# Tuning a minibinder against an Actinoplanes PEGA domain-containing protein

The target, a PEGA domain-containing protein from Actinoplanes, perhaps a single domain of it: MTVIATLTVERPAGAWLDRARAFQIVVDGEVKGAVRCGREISLALPPGTHTVRAQLDWTGSPDLPVHLGPGATVRLRVEPRGARHAVGRNYLRLTRVA

The starting binder, 92 residues long: MEKEEIEVFAGENAVALDAEYEDGEKSVKIFLRFPKKTGKLYLDAMDQNGNLFDKKYDFGEEIKELAKDNLKLFIKKMKRFARKIAEKLLSQ

Predicted structure:
């Protein structure tokens, strides 16, 4: 019996750069959804280790390994890193909150 | 315009500009991002009250080629554009 886990990705409203653009959330190489400024997305995933990344056009975040225990909830935060990073491949930051 | 702070970042794939303008109690933060491949300019701005403004501009092939061929001139035009936007927003 598999107890489904939950991955939640939040995007704080105060991180206003590119606020009209949605950031795609990629789990294990597959786009699972997108999150808009000031919103969050929750994904049901099987327990185990997943690789999570955020992306926008040509740029995004590094891969983040996330372990999900059975029935667990993990919360991540995605935001733009700032203007000095806006021209490179790592414009977005994806971190674990809880 | 009493204060103007501008930083420009240029890389292989894009040019970005981060600026803050102040005039009395009014201020605006401006962020411009220009991906060289698509040639579209993305504007994000925030005033002193936290009001947000965003817009996309499509300047066409000539400006896209300018960003590749004469980066110095492109940056000068980008700075002028940012100031023009700031003056408009500060006058509201």
């Amino acid at each position: 019996m598999t107890v489904i886990a939950t991955l939640t990705v939040e995007r704080p409203a105060g991180a206003w750069l590119d606020r009209a653009r949605a950031f795609q959330i990629v789990v294990d190489g597959e786009v699972k959804g997108a999150v808009r400024c000031g919103r969050e997305i929750s994904l049901a995933l099987p327990p185990g280790t997943h690789t999570v990344r955020a992306q926008l056009d040509w740029t995004g975040s590094p891969d983040l390994p996330v372990h999900l225990g059975p029935g667990a909830t993990v919360r991540l935060r995605v935001e733009p890193r700032g203007a000095r990073h806006a021209v490179g491949r790592n414009y977005l930051r994806l971190t674990r909150v809880a | 315009m009493e204060k103007e702070e501008i930083e420009v970042f240029a890389g292989e794939n894009a040019v970005a500009l981060d600026a803050e303008y102040e005039d009395g109690e009014k201020s605006v933060k401006i962020f411009l991002r220009f991906p060289k491949k698509t040639g579209k300019l993305y504007l994000d701005a925030m005033d002193q009250n936290g009001n947000l403004f965003d817009k996309k501009y499509d300047f066409g092939e000539e400006i896209k080629e300018l960003a590749k061929d004469n980066l110095k001139l492109f940056i000068k035009k980008m700075k002028r554009f940012a100031r023009k936007i700031a003056e408009k927003l500060l006058s509201q």

The target site combines a loop running from W16 to R21, a second loop carrying D57 and W58, and a helical stretch around A83 to V87 with the loop that follows it. It mixes tryptophans and small hydrophobic residues with charged side chains, which the binder faces with a row of strands.

All structures and binding outcomes here are computational predictions, not experimental measurements. Substitutions always refer to the binder, and each variant is built on and compared with the incumbent, the best design so far.

## 1. F9D, A14L, F31L, Y42D

This variant scores far below the starting design. The model cannot place it reliably, so only the old contacts offer clues. F9 and F31 cover the target's helical stretch, A14 sits against target W58 and V87, and Y42 lies on target R21. Aspartate would suit the greasy surroundings of position 9 poorly, and leucine may crowd position 14, but neither effect is isolated.

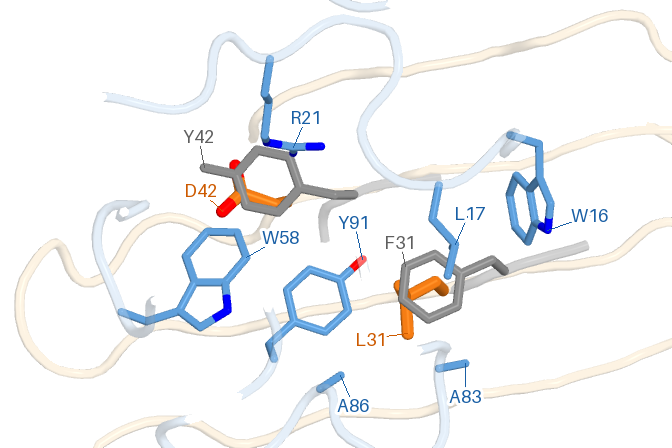
F31L and Y42D near target L17, R21, A83 and A86, with old side chains gray, new ones orange and target residues blue. Dashes in these pictures mark polar contacts in a single prediction; a bond that most other predictions lack is treated as absent in the text.

## 2. K29R, F31V, M46I, L52Y

Predicted binding is stronger, and this variant becomes the incumbent with all four substitutions. On the third strand, V31 keeps target L17 and A83, gives up A86 and gains W16. R29 and I46 pack against that tryptophan as their predecessors did. Y52 retains leucine's contacts with target W16 and R19 and adds a hydrogen bond to the R19 backbone.

Elsewhere, Y42 gains contact with target W58 and a hydrogen bond to D57, while binder D44 forms a salt bridge with target R21 and binder D54 loses one with target R19. A better fit around the target's W16 loop is plausible, though no single substitution can claim the gain.

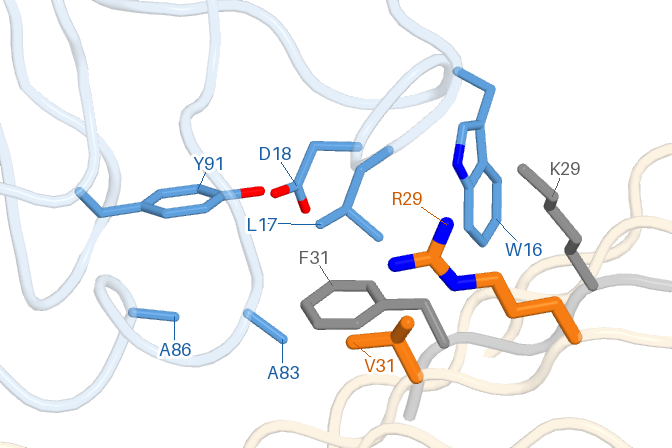
F31V and K29R beside target W16, L17 and A83.

## 3. F9L, A16Y, D18Q, D44T

By the model, this combination is far less likely to bind. It finds no dependable binding position. In the incumbent, D44 on the fourth strand packs against target W16 and L17 and pairs with R21, a salt bridge that neutral threonine cannot make. The other substitutions all face target A83, where replacing a small alanine with tyrosine could also cause crowding.

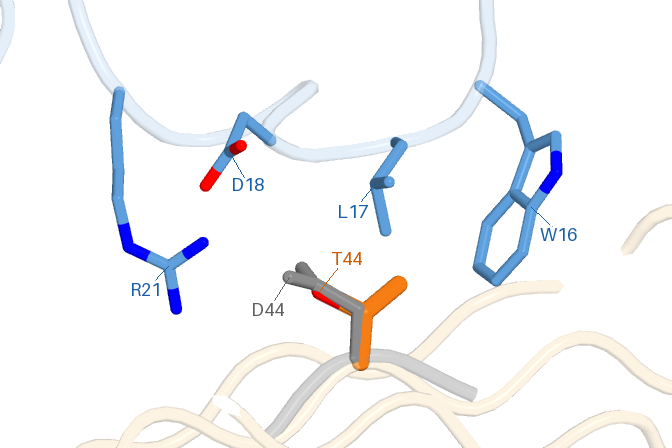
D44T near target W16, L17, D18 and R21, with the variant laid onto the incumbent's pose.

## 4. G11F

This lone substitution scores far below the incumbent. The loop glycine only grazes target V87, whereas phenylalanine packs against it. Other contacts shift a little, with D54 leaving target A20, but they do not explain so large a drop. The loop may accommodate a rigid ring poorly, even one that adds hydrophobic contact.

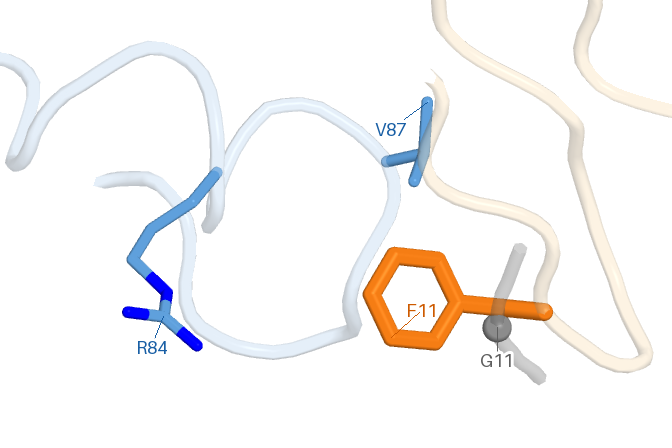
G11F beside target R84 and V87.

## 5. A10V, L43M, I46M, D54Q

Predicted binding is essentially unchanged, and the incumbent stays. Positions 10 and 43 remain at the fringe of target V87 and R21, respectively, and Q54 rests on target R21 where aspartate rested on A20. Methionine at 46 covers target W16 as isoleucine does, suggesting that either hydrophobic side chain serves.

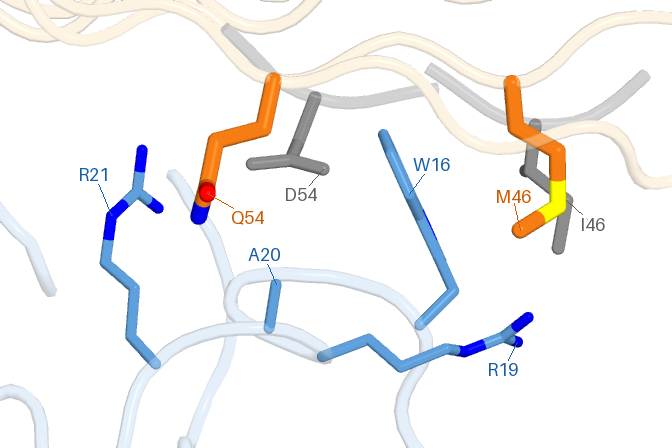
D54Q and I46M near target W16, R19, A20 and R21.

## 6. E7P, E12A, D44S, Y52I

The variant falls far below the incumbent in score. Alanine at 12 loses both a salt bridge with target R89 and a backbone hydrogen bond with V87. S44 keeps target W16 but loses L17 and the R21 salt bridge, while I52 preserves packing but loses the hydrogen bond to the target's R19 backbone. These polar losses may add up, and proline at 7 could also distort the first strand.

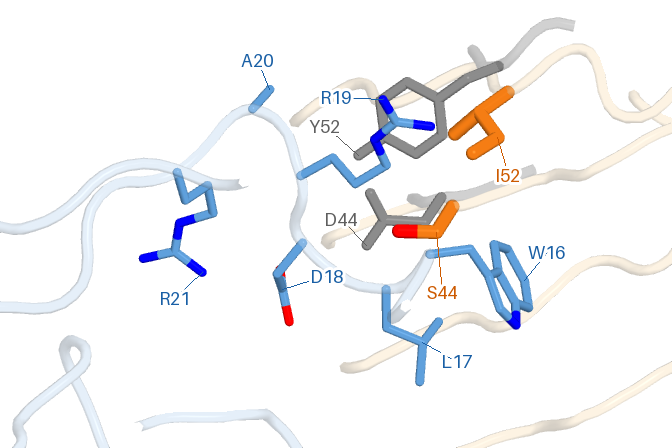
D44S and Y52I along the target loop from W16 to R21.

## 7. E7K, D18E, R29I, D54W

The model rates this variant about as likely to bind as the incumbent, which is retained. Positions 7 and 18 slip away from target R84 and A83, respectively, and tryptophan at 54 simply takes over the contact with target A20. Isoleucine packs on target W16 in place of arginine, so position 29 seems to contribute through its hydrocarbon portion more than its charge.

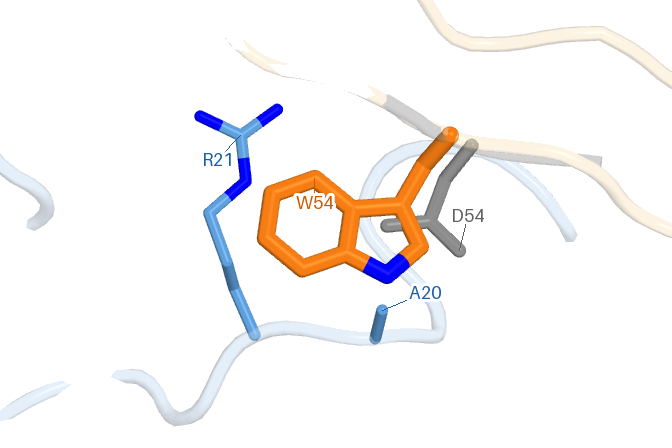
D54W beside target A20 and R21.

## 8. F9V, V15L, V31I, A45K

Predicted binding is far weaker here. No trustworthy complex emerges. Valine removes the ring that F9 lays against target A83 and R84, and isoleucine adds bulk where V31 meets target W16, L17 and A83. Positions 15 and 45 have little target contact, so larger residues there might instead disturb the binder's own packing. The cause remains unresolved.

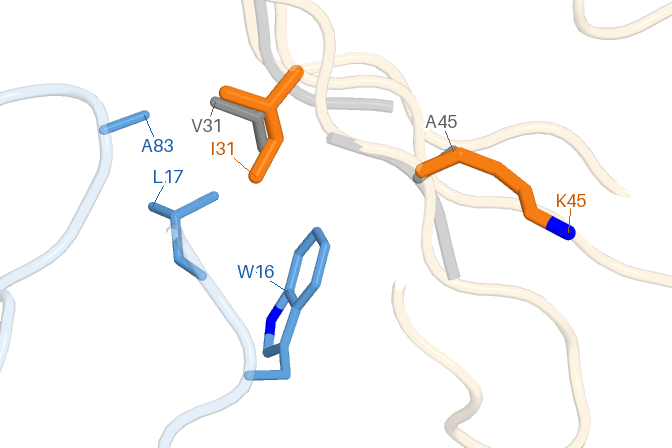
V31I and A45K near target W16, L17 and A83, with the variant superimposed on the incumbent's pose.

## 9. N13R, A14L, R29E, A45L

These four substitutions leave the binder much less likely to bind, by the model. Its placement on the target is uncertain. In the incumbent, N13 and A14 both make backbone hydrogen bonds with target V87, a close approach that leucine at 14 might obstruct. Arginine at 13 would also bring positive charge near target R89. Both explanations are inferences from the old structure.

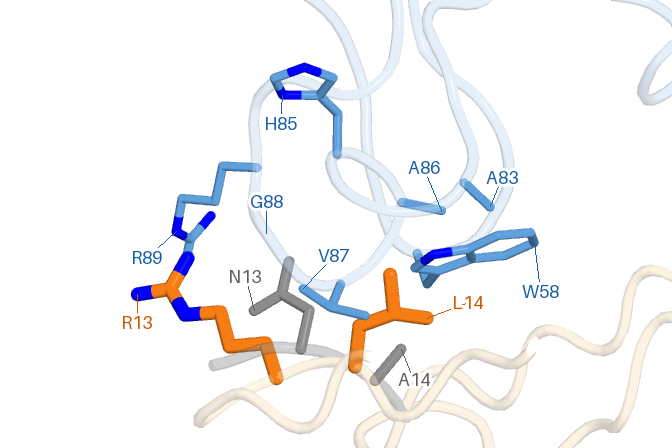
N13R and A14L near target W58, V87, G88 and R89, with the variant overlaid on the incumbent's pose.

## 10. F9Y, E12K, R33S, Y42M

The resulting design scores far below the incumbent. Y9 keeps the ring's contacts and adds target V87, but K12 turns a salt bridge with target R89 into a meeting of like charges. S33 loses the salt bridge to target D18 and the packing on W58. M42 still lies on target R21 but loses W58 and the hydrogen bond to D57. Together these losses could loosen the middle of the interface.

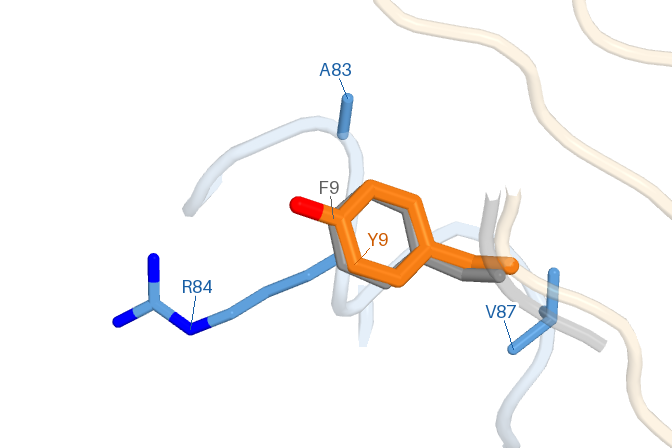
F9Y beside target A83, R84 and V87.

## 11. F9L

With this substitution alone, predicted binding is weaker. Leucine on the first strand keeps target R84 and trades A83 for V87. It is still hydrophobic, so the loss suggests that shape matters: phenylalanine's broad, flat ring may fit the target helix better than a branched chain.

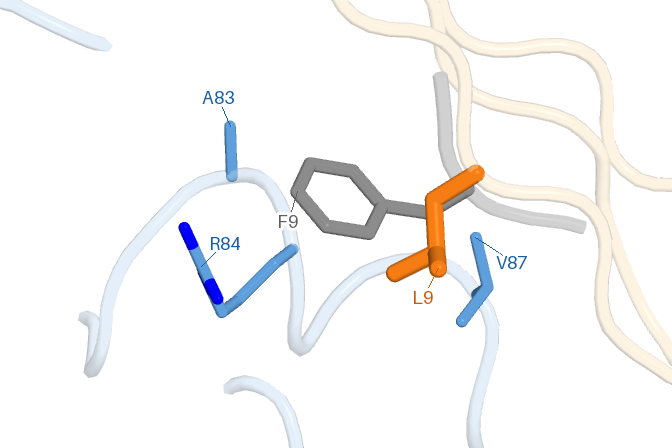
F9L against target A83, R84 and V87.

## 12. P35G

The variant scores level with the incumbent and is not carried forward. Glycine gives up most of proline's contact with target W58. R33 also leaves that tryptophan, and D44 loses its salt bridge with target R21, but binder N13 and A14 now pack on W58. Their contacts may compensate, making the proline dispensable.

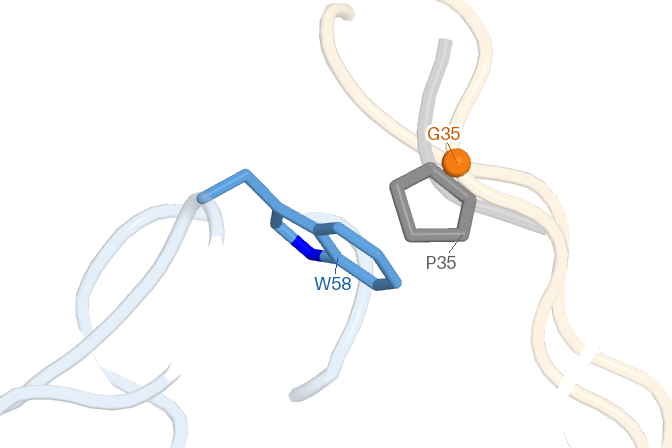
P35G next to target W58.

## 13. G11M, E12Y, N13W, R33K

Predicted binding hardly moves, so the incumbent stands. K33 preserves arginine's salt bridge with target D18 and its packing on W58 and A86. In the loop, Y12 loses glutamate's contacts, while M11 packs on target V87 and W13 on R89. Gains and losses may cancel. In this setting, at least, neither G11 nor E12 is essential.

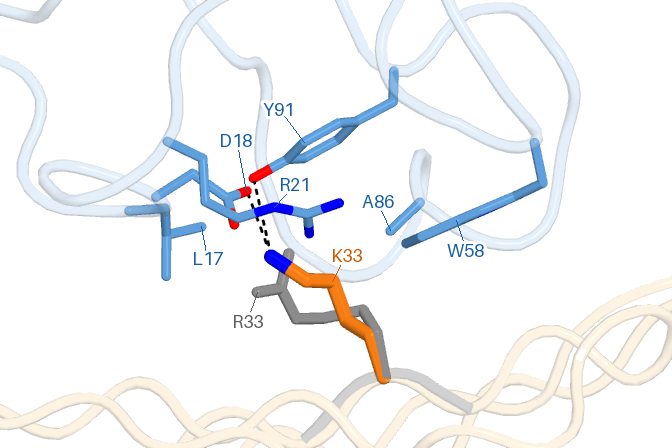
R33K among target D18, R21, W58 and A86.

## 14. N13Y

This single change scores above the incumbent and is carried forward. Tyrosine keeps the backbone hydrogen bond with target V87, adds packing on G88 and R89, and hydrogen-bonds to R89. A ring with a polar tip likely suits this spot, since glycine leaves the backbone exposed and arginine offers both a flat surface and hydrogen-bond donors. A14 also gains contact with target W58, which may help.

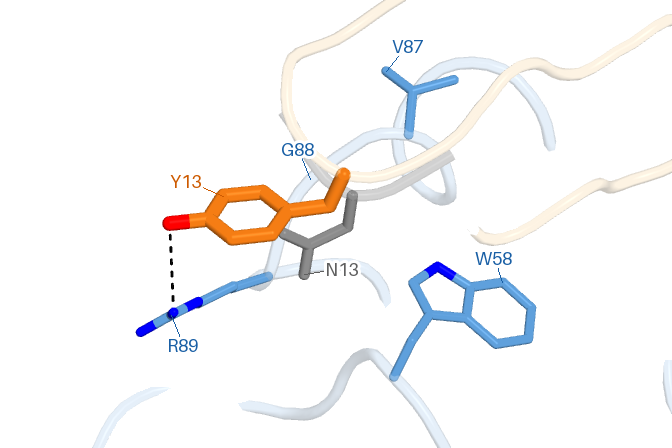
N13Y beside target V87, G88 and R89.

## 15. E7G, Y13F, A16E, Y52G

Against the new incumbent, predicted binding is far weaker. The model settles on no convincing arrangement. Phenylalanine lacks the hydroxyl of Y13, and glycine at 52 removes the whole side chain that covers target W16 and R19. Glutamate at 16 puts a charge near the nonpolar target A83 and V87, and glycines may destabilize the binder's strands. The hydroxyl's own worth cannot be separated out.

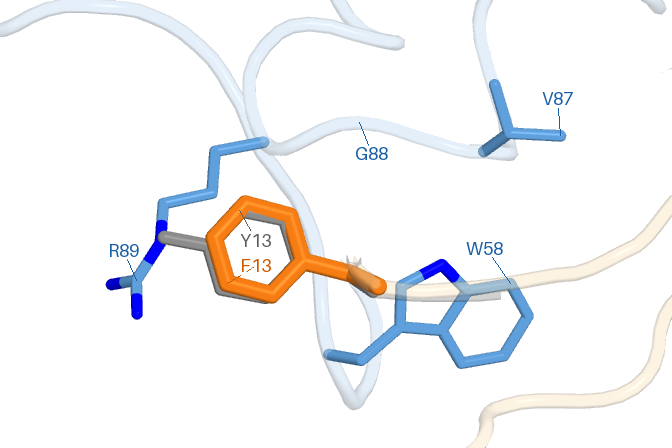
Y13F near target V87, G88 and R89.

## 16. F9H, Y13W, R33I, L43F

By the model, this variant is less likely to bind, and it is set aside. H9 still touches target R84. W13 packs on target G88 and R89 but lacks tyrosine's hydrogen bond to R89. I33 keeps much of the packing while losing the salt bridge to target D18 and a hydrogen bond to Y91. Position 43 loses its backbone hydrogen bond to target R21, and A14 leaves target W58 and V87. Packing alone apparently does not replace these links.

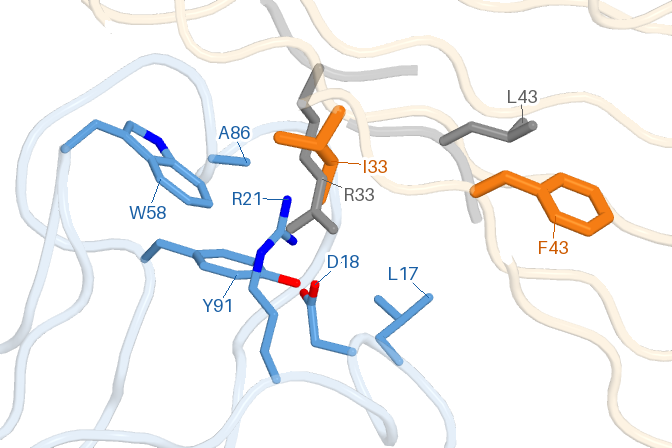
R33I and L43F near target D18, R21, W58 and Y91.

## What the predictions favor

The best design is variant 14, which carries N13Y, K29R, F31V, M46I and L52Y and scores far above the start: MEKEEIEVFAGEYAVALDAEYEDGEKSVRIVLRFPKKTGKLYLDAIDQNGNYFDKKYDFGEEIKELAKDNLKLFIKKMKRFARKIAEKLLSQ

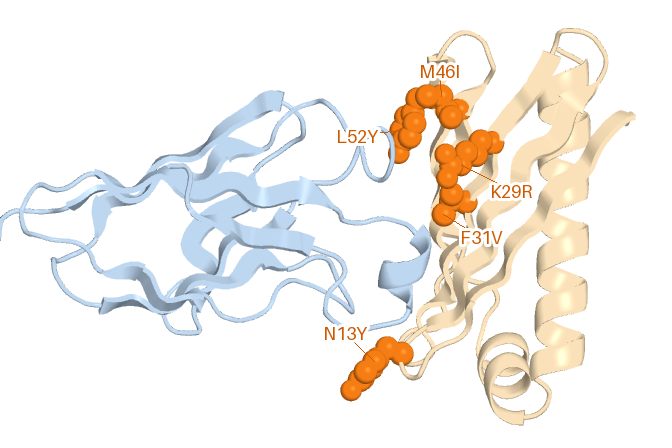
The final complex, with the target pale blue, the binder pale orange and side chains that differ from the start as orange spheres.

The predictions favor surrounding target W16 with hydrocarbon from binder positions 29, 31, 46 and 52. Valine at 31 and tyrosine at 52 belong to the best combination, while 29 and 46 accept alternatives, as do 35 and 54 elsewhere in the interface.

In the middle, they favor a long, positive side chain at 33 for target D18, aspartate at 44 for target R21, and tyrosine at 42 for target D57 and W58. These preferences rest on variants with several substitutions, so they are tentative. The evidence is more direct along the target helix and its following loop, where single substitutions favor phenylalanine over leucine at 9 and tyrosine over asparagine at 13.

The model argues against phenylalanine at 11 and, less conclusively, against leucine at 14, positive charge near target R89, and stripping several polar contacts at once. Overall, it prefers close packing with well-placed hydrogen bonds and salt bridges to added bulk alone.